# A nanobody against a heavy-metal-associated domain

The target was a heavy-metal-associated domain-containing protein from *Leptothrix ochracea*.

Target sequence: MTALIELTLPDMNCGHCVATITRVLTEQDPEARIEPDLTTKRVRFTTQLNEASLRSLLDDEGFTPA

Starting nanobody, numbered sequentially along the chain: QVQLQESGGGLVAAGGSLRLSCAASGNISSMDYVGWYRQAPGKERELVASIFPPGITLYADSVKGRFTISRDNAKNTVYLAMASLKPEDTAVYYCAAFKLPRGRRRRGRHDYDDYWGQGTQVTVSS

This is the structural model for those sequences.
């Protein structure tokens, strides 16, 4: 089941960060959608991953959610 | 390795539209992402839009809702469709492609490859 999850990623500060987040998420969920906002550091995720799994994935990559 | 060539710039009246093209001489799909940047006289170069596989996009707040980045892998080309143009959109527009290090544990995460076009002028008259 696909859900909309919105998280704040304080360490997401450039396009390289977005590229990394996109790659790791799409490796787990190829149909995921990501709407990042570098100004607010908020990201809207549309994914079949649950929030706990998503948070763990991001944390492992150095993007600990707020 | 890619070489990038922008085209489609020019003079346009405010409220008008343009579509910029970024043609690549290498395989653009081997890049981790592609972006459009712009630099107005006396200002720093700023991000306009980026596109990431499998089609995820990022826009500067100043262009959201007006500009659309897209990719055509068959034509090895990235586009920037610009609508509702304003005089403040006047700038030289650059296409750039980026290849990041592979693997989560790669040393030198700052050792990415970047490839830039020569730029195309967009001028929006009031």
């Amino acid at each position: 089941m696909t859900a909309l999850i919105e998280l704040t990623l304080p360490d997401m500060n450039c396009g390289h960060c977005v590229a990394t987040i996109t790659r790791v998420l799409t490796e787990q969920d190829p149909e995921a959608r990501i709407e990042p906002d570098l100004t607010t550091k908020r990201v809207r995720f549309t994914t079949q991953l649950n929030e706990a799994s998503l948070r763990s994935l991001l944390d492992d990559e150095g993007f600990t959610p707020a | 390795q890619v070489q990038l060539q922008e085209s489609g710039g020019g003079l346009v009246a405010a409220g008008g539209s343009l579509r910029l093209s970024c043609a690549a001489s290498g395989n653009i799909s081997s890049m981790d992402y592609v972006g459009w940047y712009r630099q107005a006289p006396g200002k720093e170069r700023e991000l306009v839009a980026s596109i990431f596989p499998p089609g995820i996009t990022l826009y500067a707040d100043s262009v959201k809702g007006r500009f659309t980045i897209s990719r055509d892998n068959a034509k090895n080309t990235v586009y920037l469709a610009m609508a509702s143009l304003k005089p403040e959109d006047t700038a030289v527009y650059y296409c750039a492609a980026f290849k990041l290090p592979r693997g989560r544990r790669r040393r030198g995460r700052h050792d990415y490859d970047d490839y830039w076009g020569q730029g195309t002028q967009v001028t929006v008259s009031s």

All structures and effects on binding described here were predicted by computer, not measured.

## 1. Y33W and F98S

The interaction made by the Y33W/F98S variant was predicted to lose strength against the starting design, which remained the incumbent. Binder Y33, in CDR1, had rested against target G15 and H16, hydrogen-bonding to the histidine's backbone and side chain. Binder F98, in CDR3, had met the same histidine. The variant could not be placed reliably, perhaps because enlarging one ring and removing the other disturbed this enclosure.

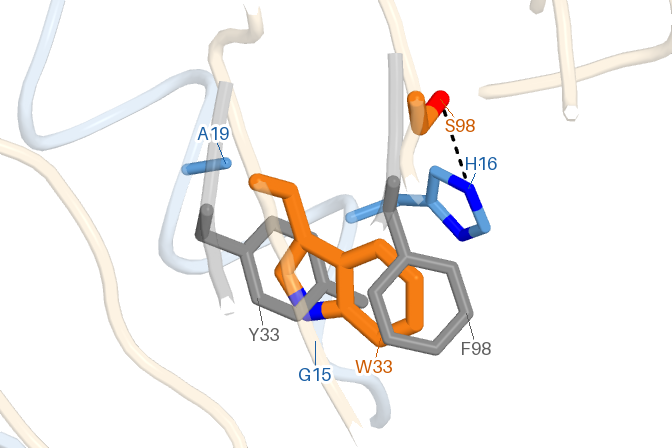
Y33W and F98S are shown with old side chains in gray, new ones in orange, and target G15, H16 and A19 in blue. Each close-up shows one of several predicted models, with close polar atoms joined by dashes; some don't hold up in repeat predictions, and the text doesn't count them.

## 2. P54G and P101L

The P54G/P101L variant seemed, by prediction, to bind about as strongly as the incumbent, and was not kept. Binder P54 (CDR2) and P101 (CDR3) had only grazed target T22 and R23, respectively, and neither replacement found a steady partner. The binder shifted, bringing its L100 against target A19 and T20 without evident benefit.

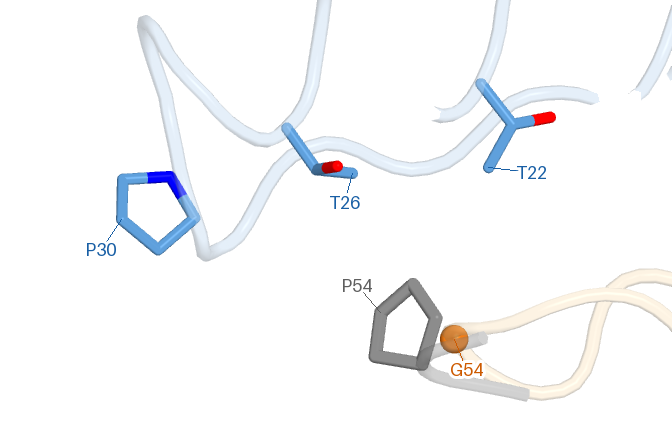
P54G is shown with target T22, T26 and P30.

## 3. Y33E and F52L

Under Y33E and F52L, predicted binding was worse, and the incumbent stayed. The mutations removed the tyrosine at target H16 and the CDR2 phenylalanine covering target G15, V18 and A19. Such small helix residues leave room for a broad ring, but no dependable complex emerged to show which loss mattered.

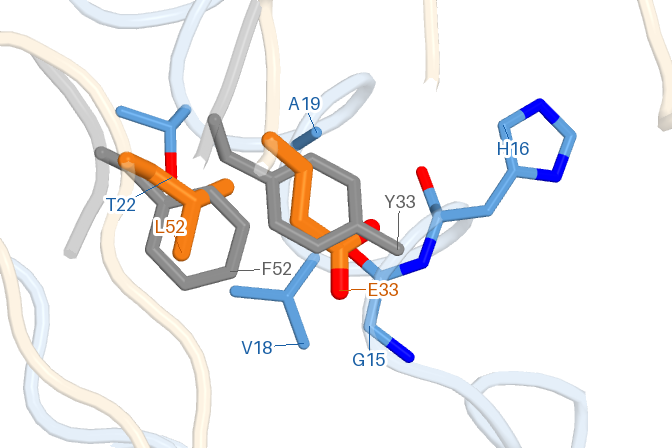
Y33E and F52L are shown with target G15, H16, V18 and A19.

## 4. F52A and R104G

In the F52A/R104G variant, predicted recognition of the target was poorer, and the pair was dropped. Binder R104 had merely brushed target D60, so stripping the ring from target G15, V18 and A19 was the likelier cause. The new contacts were uncertain.

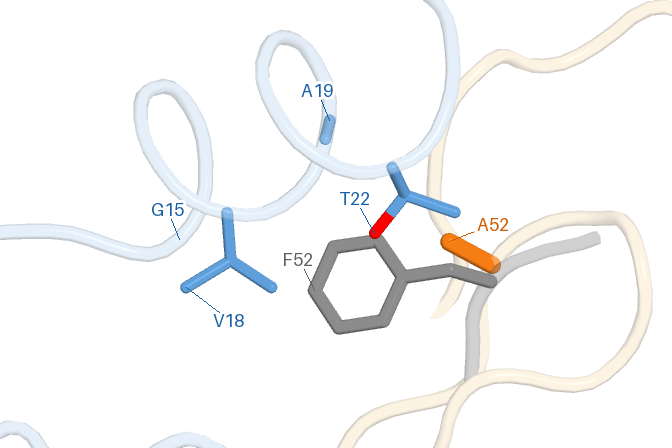
F52A is laid onto the earlier design's pose beside target G15, V18, A19 and T22.

## 5. P101I and Y112F

The modelled interaction of the P101I/Y112F variant gained strength, making it the new incumbent. In CDR3, F112 kept the tyrosine's contact with target H16 and added A19, whose methyl group suits a nonpolar ring. Binder I101 had no steady partner.

The binder also shifted: its L100 moved from target H16 to R23, its H110 reached target T20, and its I56 left target T22. Either mutation could have driven this rearrangement.

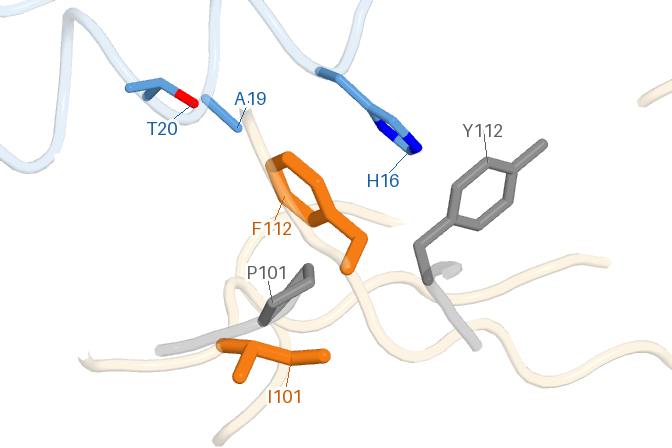
Y112F and P101I are shown with target H16, A19 and T20.

## 6. L100Y and F112I

The L100Y/F112I variant was predicted to bind far less strongly than the incumbent and was discarded. Binder L100 had lain against target R23, and binder F112 against target H16 and A19. Crowding by tyrosine or loss of the flat ring at 112 might have been responsible, but no reliable arrangement was found.

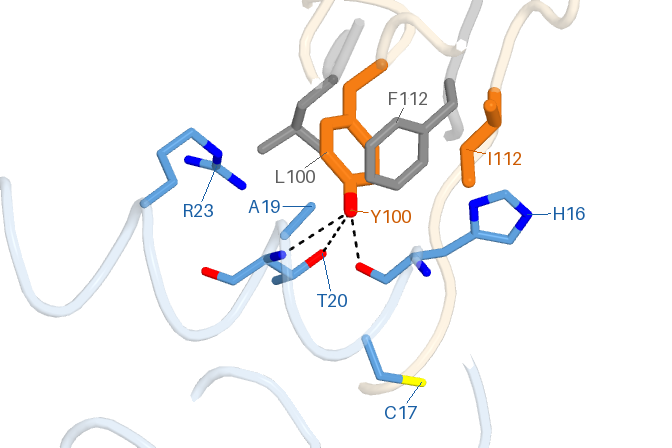
L100Y and F112I are shown with target H16, A19, T20 and R23.

## 7. G108N and F112L

Under G108N and F112L, computed binding was worse, and neither was retained. Binder G108 had formed a backbone-to-backbone hydrogen bond with target E61, possibly in a loop shape that favored glycine. Leucine, meanwhile, offered no aromatic face to target H16 and A19. The variant's placement was too uncertain to separate these explanations.

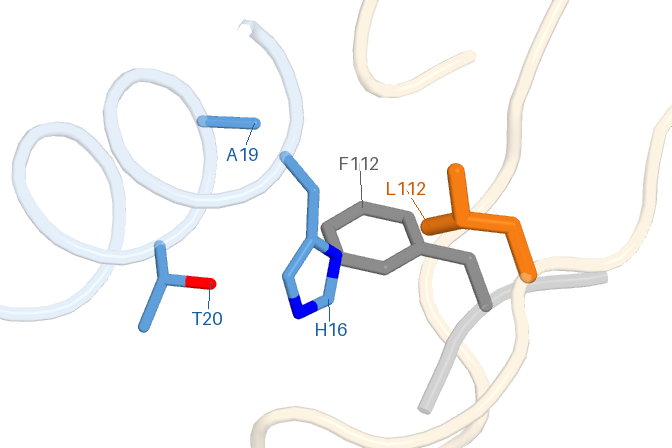
F112L is shown with target H16, A19 and T20.

## 8. Y33W and R107T

In the Y33W/R107T variant, predicted recognition was far poorer, leaving the incumbent unchanged. Binder Y33 had contacted target G15, H16 and A19 and hydrogen-bonded to H16, while binder R107 had skimmed target D59 through G62 and T64. No trustworthy complex resulted. As in step 1, tryptophan may have been too bulky, though it was never tested alone.

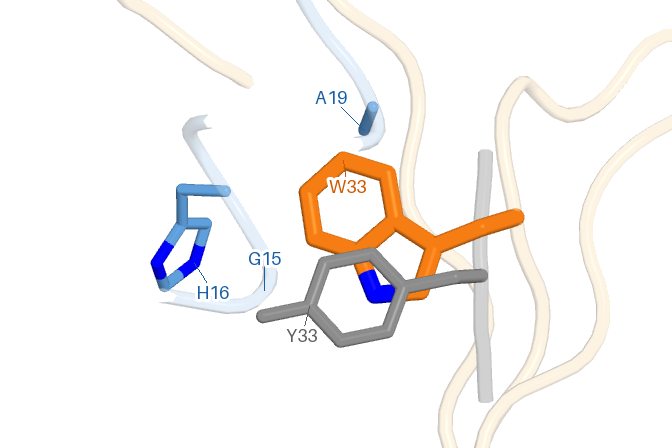
Y33W is shown with target G15, H16 and A19.

## 9. R105S and F112Y

The predicted interaction of the R105S/F112Y variant lost strength against the incumbent, which stayed. The restored tyrosine still met target H16 and A19, and added hydrogen bonds to target T20 and the H16 backbone, so its contacts did not explain the decline. Binder S105 lost the arginine's faint contact with target D60 and E61, and perhaps a useful charge attraction.

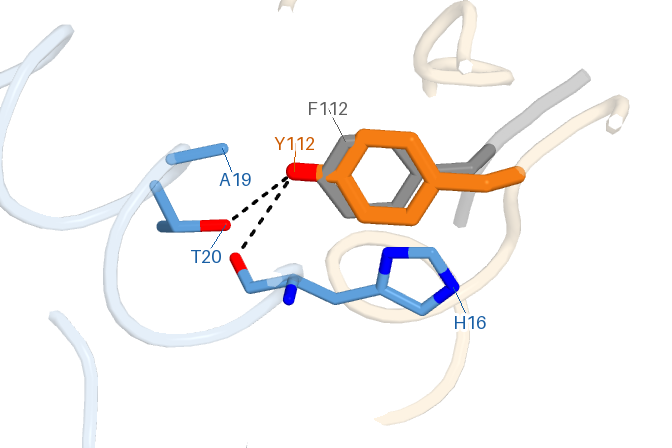
F112Y is shown with target H16, A19 and T20.

## 10. F98Q and R107L

The F98Q/R107L variant appeared, in the model, to bind far less strongly and was set aside. Glutamine replaced a ring that had met target H16, and leucine removed a positive charge near the acidic target D59, D60 and E61. Both losses were plausible causes, but the new geometry was unresolved.

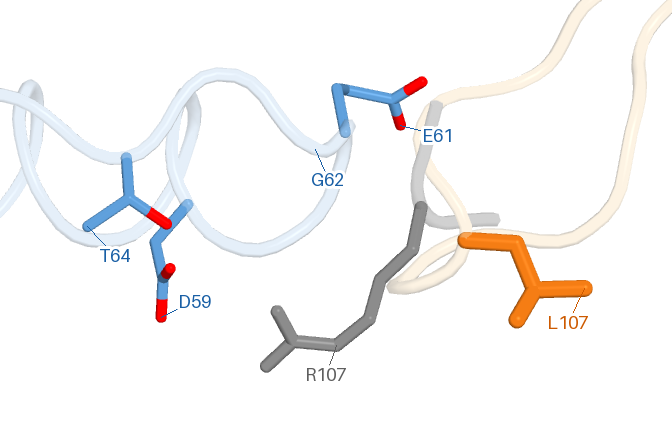
R107L is shown with target D59, E61, G62 and T64.

## 11. P54D and H110R

Under P54D and H110R, predicted binding was far worse, and the incumbent stood. Binder P54 had only brushed target R33, whereas binder H110 had nestled against target T20 and F63 and hydrogen-bonded to the E61 backbone. A long, charged arginine may have suited that niche poorly, although no convincing placement was available to show it.

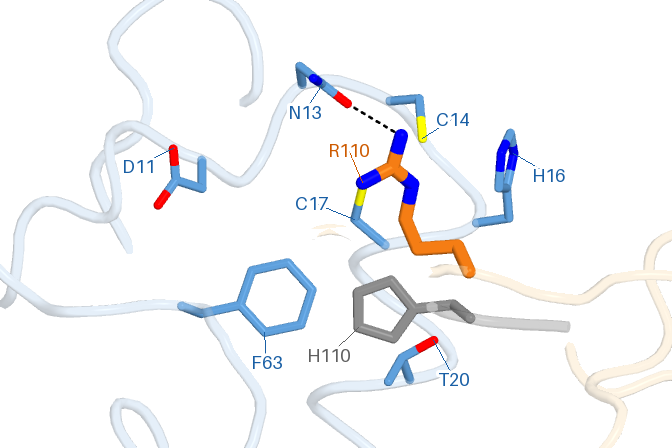
H110R is shown with target residues including H16, C17, T20 and F63.

## 12. Y33E and P53R

In the Y33E/P53R variant, predicted recognition was far better, and it became the incumbent. Binder E33 gave up the tyrosine's packing and backbone bond but still hydrogen-bonded to target H16. Where proline had grazed target T22, binder R53 lay against it and hydrogen-bonded to target T26.

The pose shifted. Binder D32 reached target R23, binder F52 reached target T22, and binder R102 formed a salt bridge with target E27, while binder I56 lost target P36. Y33E had accompanied a decline in step 3, so its partner mutation or the surrounding sequence probably made the difference.

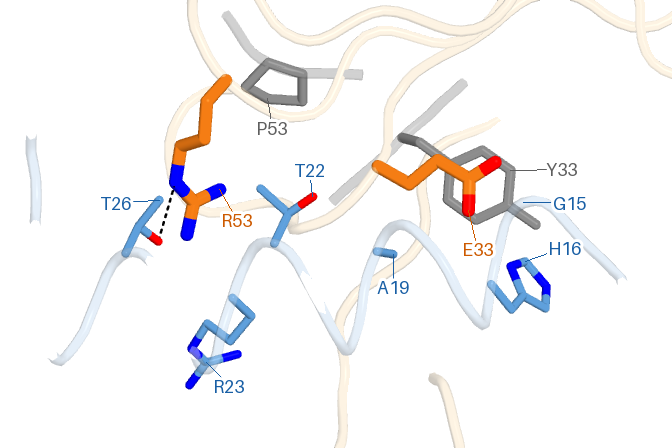
Y33E and P53R are shown with target H16, T22, R23 and T26.

## 13. F98N and F112L

The computed interaction of the F98N/F112L variant lost much strength against the incumbent, and the pair was rejected. Both phenylalanines had leaned on target H16, with F112 also covering target A19. Without them the binder had no well-defined position, which suggested that the histidine favored aromatic neighbors.

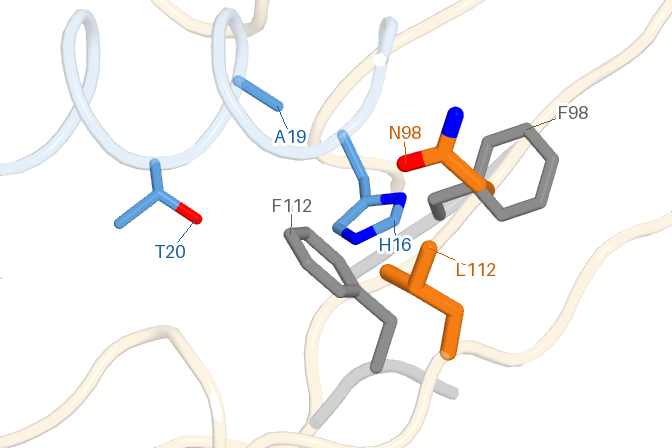
F112L and F98N are shown with target H16, A19 and T20.

## 14. I56Y and F112N

The I56Y/F112N variant was expected to bind far less strongly than the incumbent and went no further. Binder I56, in CDR2, had touched I34 on a target strand, where tyrosine may have been too large. Asparagine put a small polar group in place of the ring at target H16 and A19. Neither new side chain could be located with confidence.

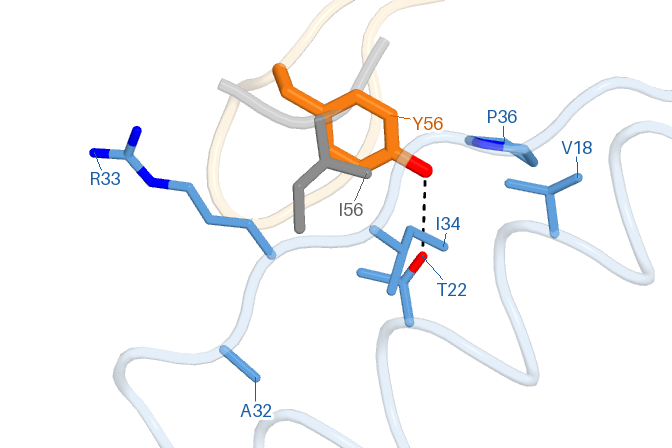
I56Y is shown with target V18, T22, I34 and P36.

## 15. P54L and I56V

Under P54L and I56V, predicted binding was far better, and both were carried forward. Binder P54 had lacked a steady partner, but leucine reached the nonpolar target L25, A32 and I34. The smaller V56 kept target I34 and added T22 and P36. Binder R53 also gained target R23, and binder L58 gained target V18. Together the mutations apparently fitted CDR2 more closely between the target's helix and strand.

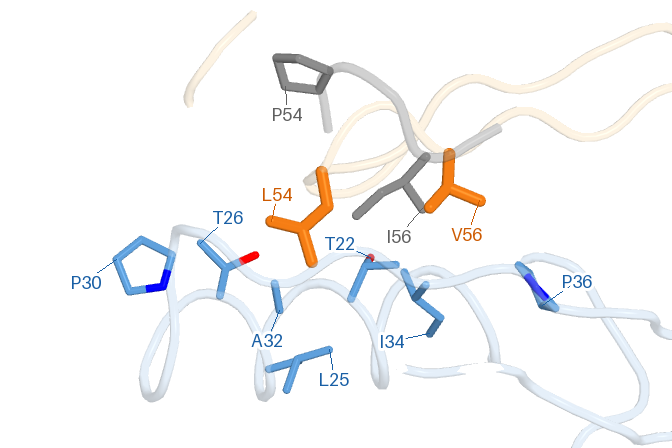
I56V and P54L are shown with target T22, L25, A32, I34 and P36.

## 16. R53E and H110F

In the R53E/H110F variant, modelled recognition was far poorer, and the incumbent was retained. Binder R53 had lain against target T22 and R23 despite the latter's like charge, and glutamate traded that packing for a salt bridge to R23. Binder F110 kept target T20 but lost F63 and E61, including the backbone hydrogen bond, which a phenyl ring cannot make.

Elsewhere, binder D32, L54 and V56 lost target R23, L25 and T22, respectively, while binder E33 gained target G15 and binder L54 gained target T22. The improved charge pairing evidently did not offset the losses.

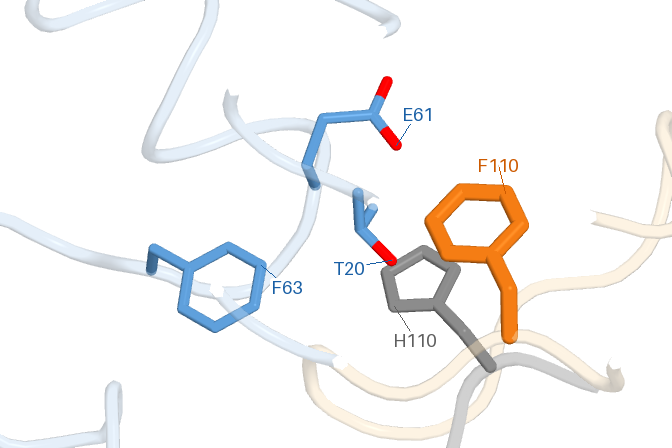
H110F is shown with target T20, E61 and F63.

## 17. L54P and R102I

The interaction made by the L54P/R102I variant was predicted to weaken greatly, so the incumbent stayed. Proline surrendered target L25, A32 and I34. Isoleucine only grazed target R23, relieving a like-charge approach but sacrificing salt bridges to target E27 and E61.

Binder R53 and V56 also withdrew from target R23 and T22, respectively. Binder D61 gained a hydrogen bond to target T39, while binder K99 brought another positive charge near target R23. Lost packing and lost charge pairing could both have contributed.

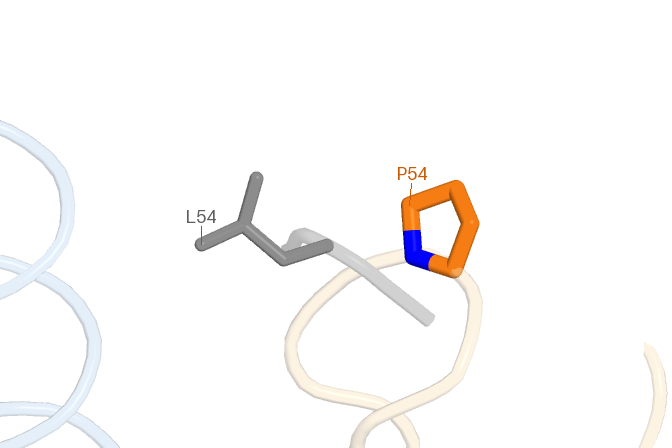
L54P is shown with the old binder laid onto the new pose and no target residue close enough to draw.

## 18. F52L and L100A

The F52L/L100A variant seemed, by prediction, to bind far less strongly and was not adopted. Binder F52 had spanned target G15, V18, A19 and T22, and binder L100 had met target T20 and R23. Smaller side chains probably covered this helix less well, although the variant yielded no reliable complex.

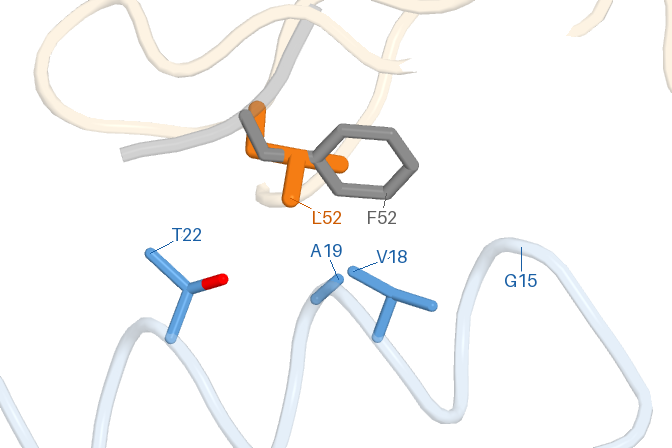
F52L is shown with target G15, V18, A19 and T22.

## The final design and the target's preferences

The best design came from step 15 and was predicted to bind far better than the start, with a confidently modelled interface. It carried Y33E, P53R, P54L, I56V, P101I and Y112F.

Final sequence: QVQLQESGGGLVAAGGSLRLSCAASGNISSMDEVGWYRQAPGKERELVASIFRLGVTLYADSVKGRFTISRDNAKNTVYLAMASLKPEDTAVYYCAAFKLIRGRRRRGRHDFDDYWGQGTQVTVSS

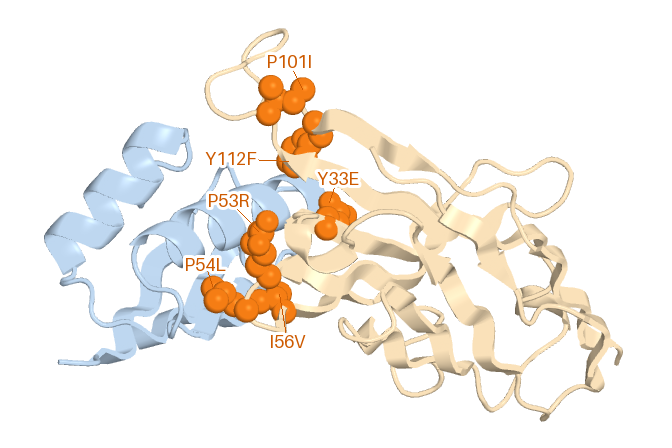
The final complex is shown with the target in pale blue, the binder in pale orange, and side chains that differ from the start as orange spheres.

Because mutations came in pairs, the preferences of single positions remained inferences. Around target H16 and the adjoining helix, the predictions favored phenylalanines at binder positions 52, 98 and 112, with a hydrogen-bonding partner for the histidine at 33. Farther along the helix, they favored the long side chains of binder R53 and L100, with binder D32 pairing with target R23.

Between helix and strand, the predictions favored aliphatic residues: binder L54, V56 and L58 together covered target V18, T22, L25, A32, I34, P36 and L38. The target's acidic E27 and E61 were matched by binder R102, while binder H110 combined packing against target T20 and F63 with a hydrogen bond to the E61 backbone.

The predictions disfavored variants that removed the rings at binder positions 52, 98 or 112, placed tryptophan at 33 or tyrosine at 56 or 100, or replaced G108, H110 or the tested CDR3 arginines. An added hydrogen bond or salt bridge did not ensure better predicted binding when other contacts were lost in the same step.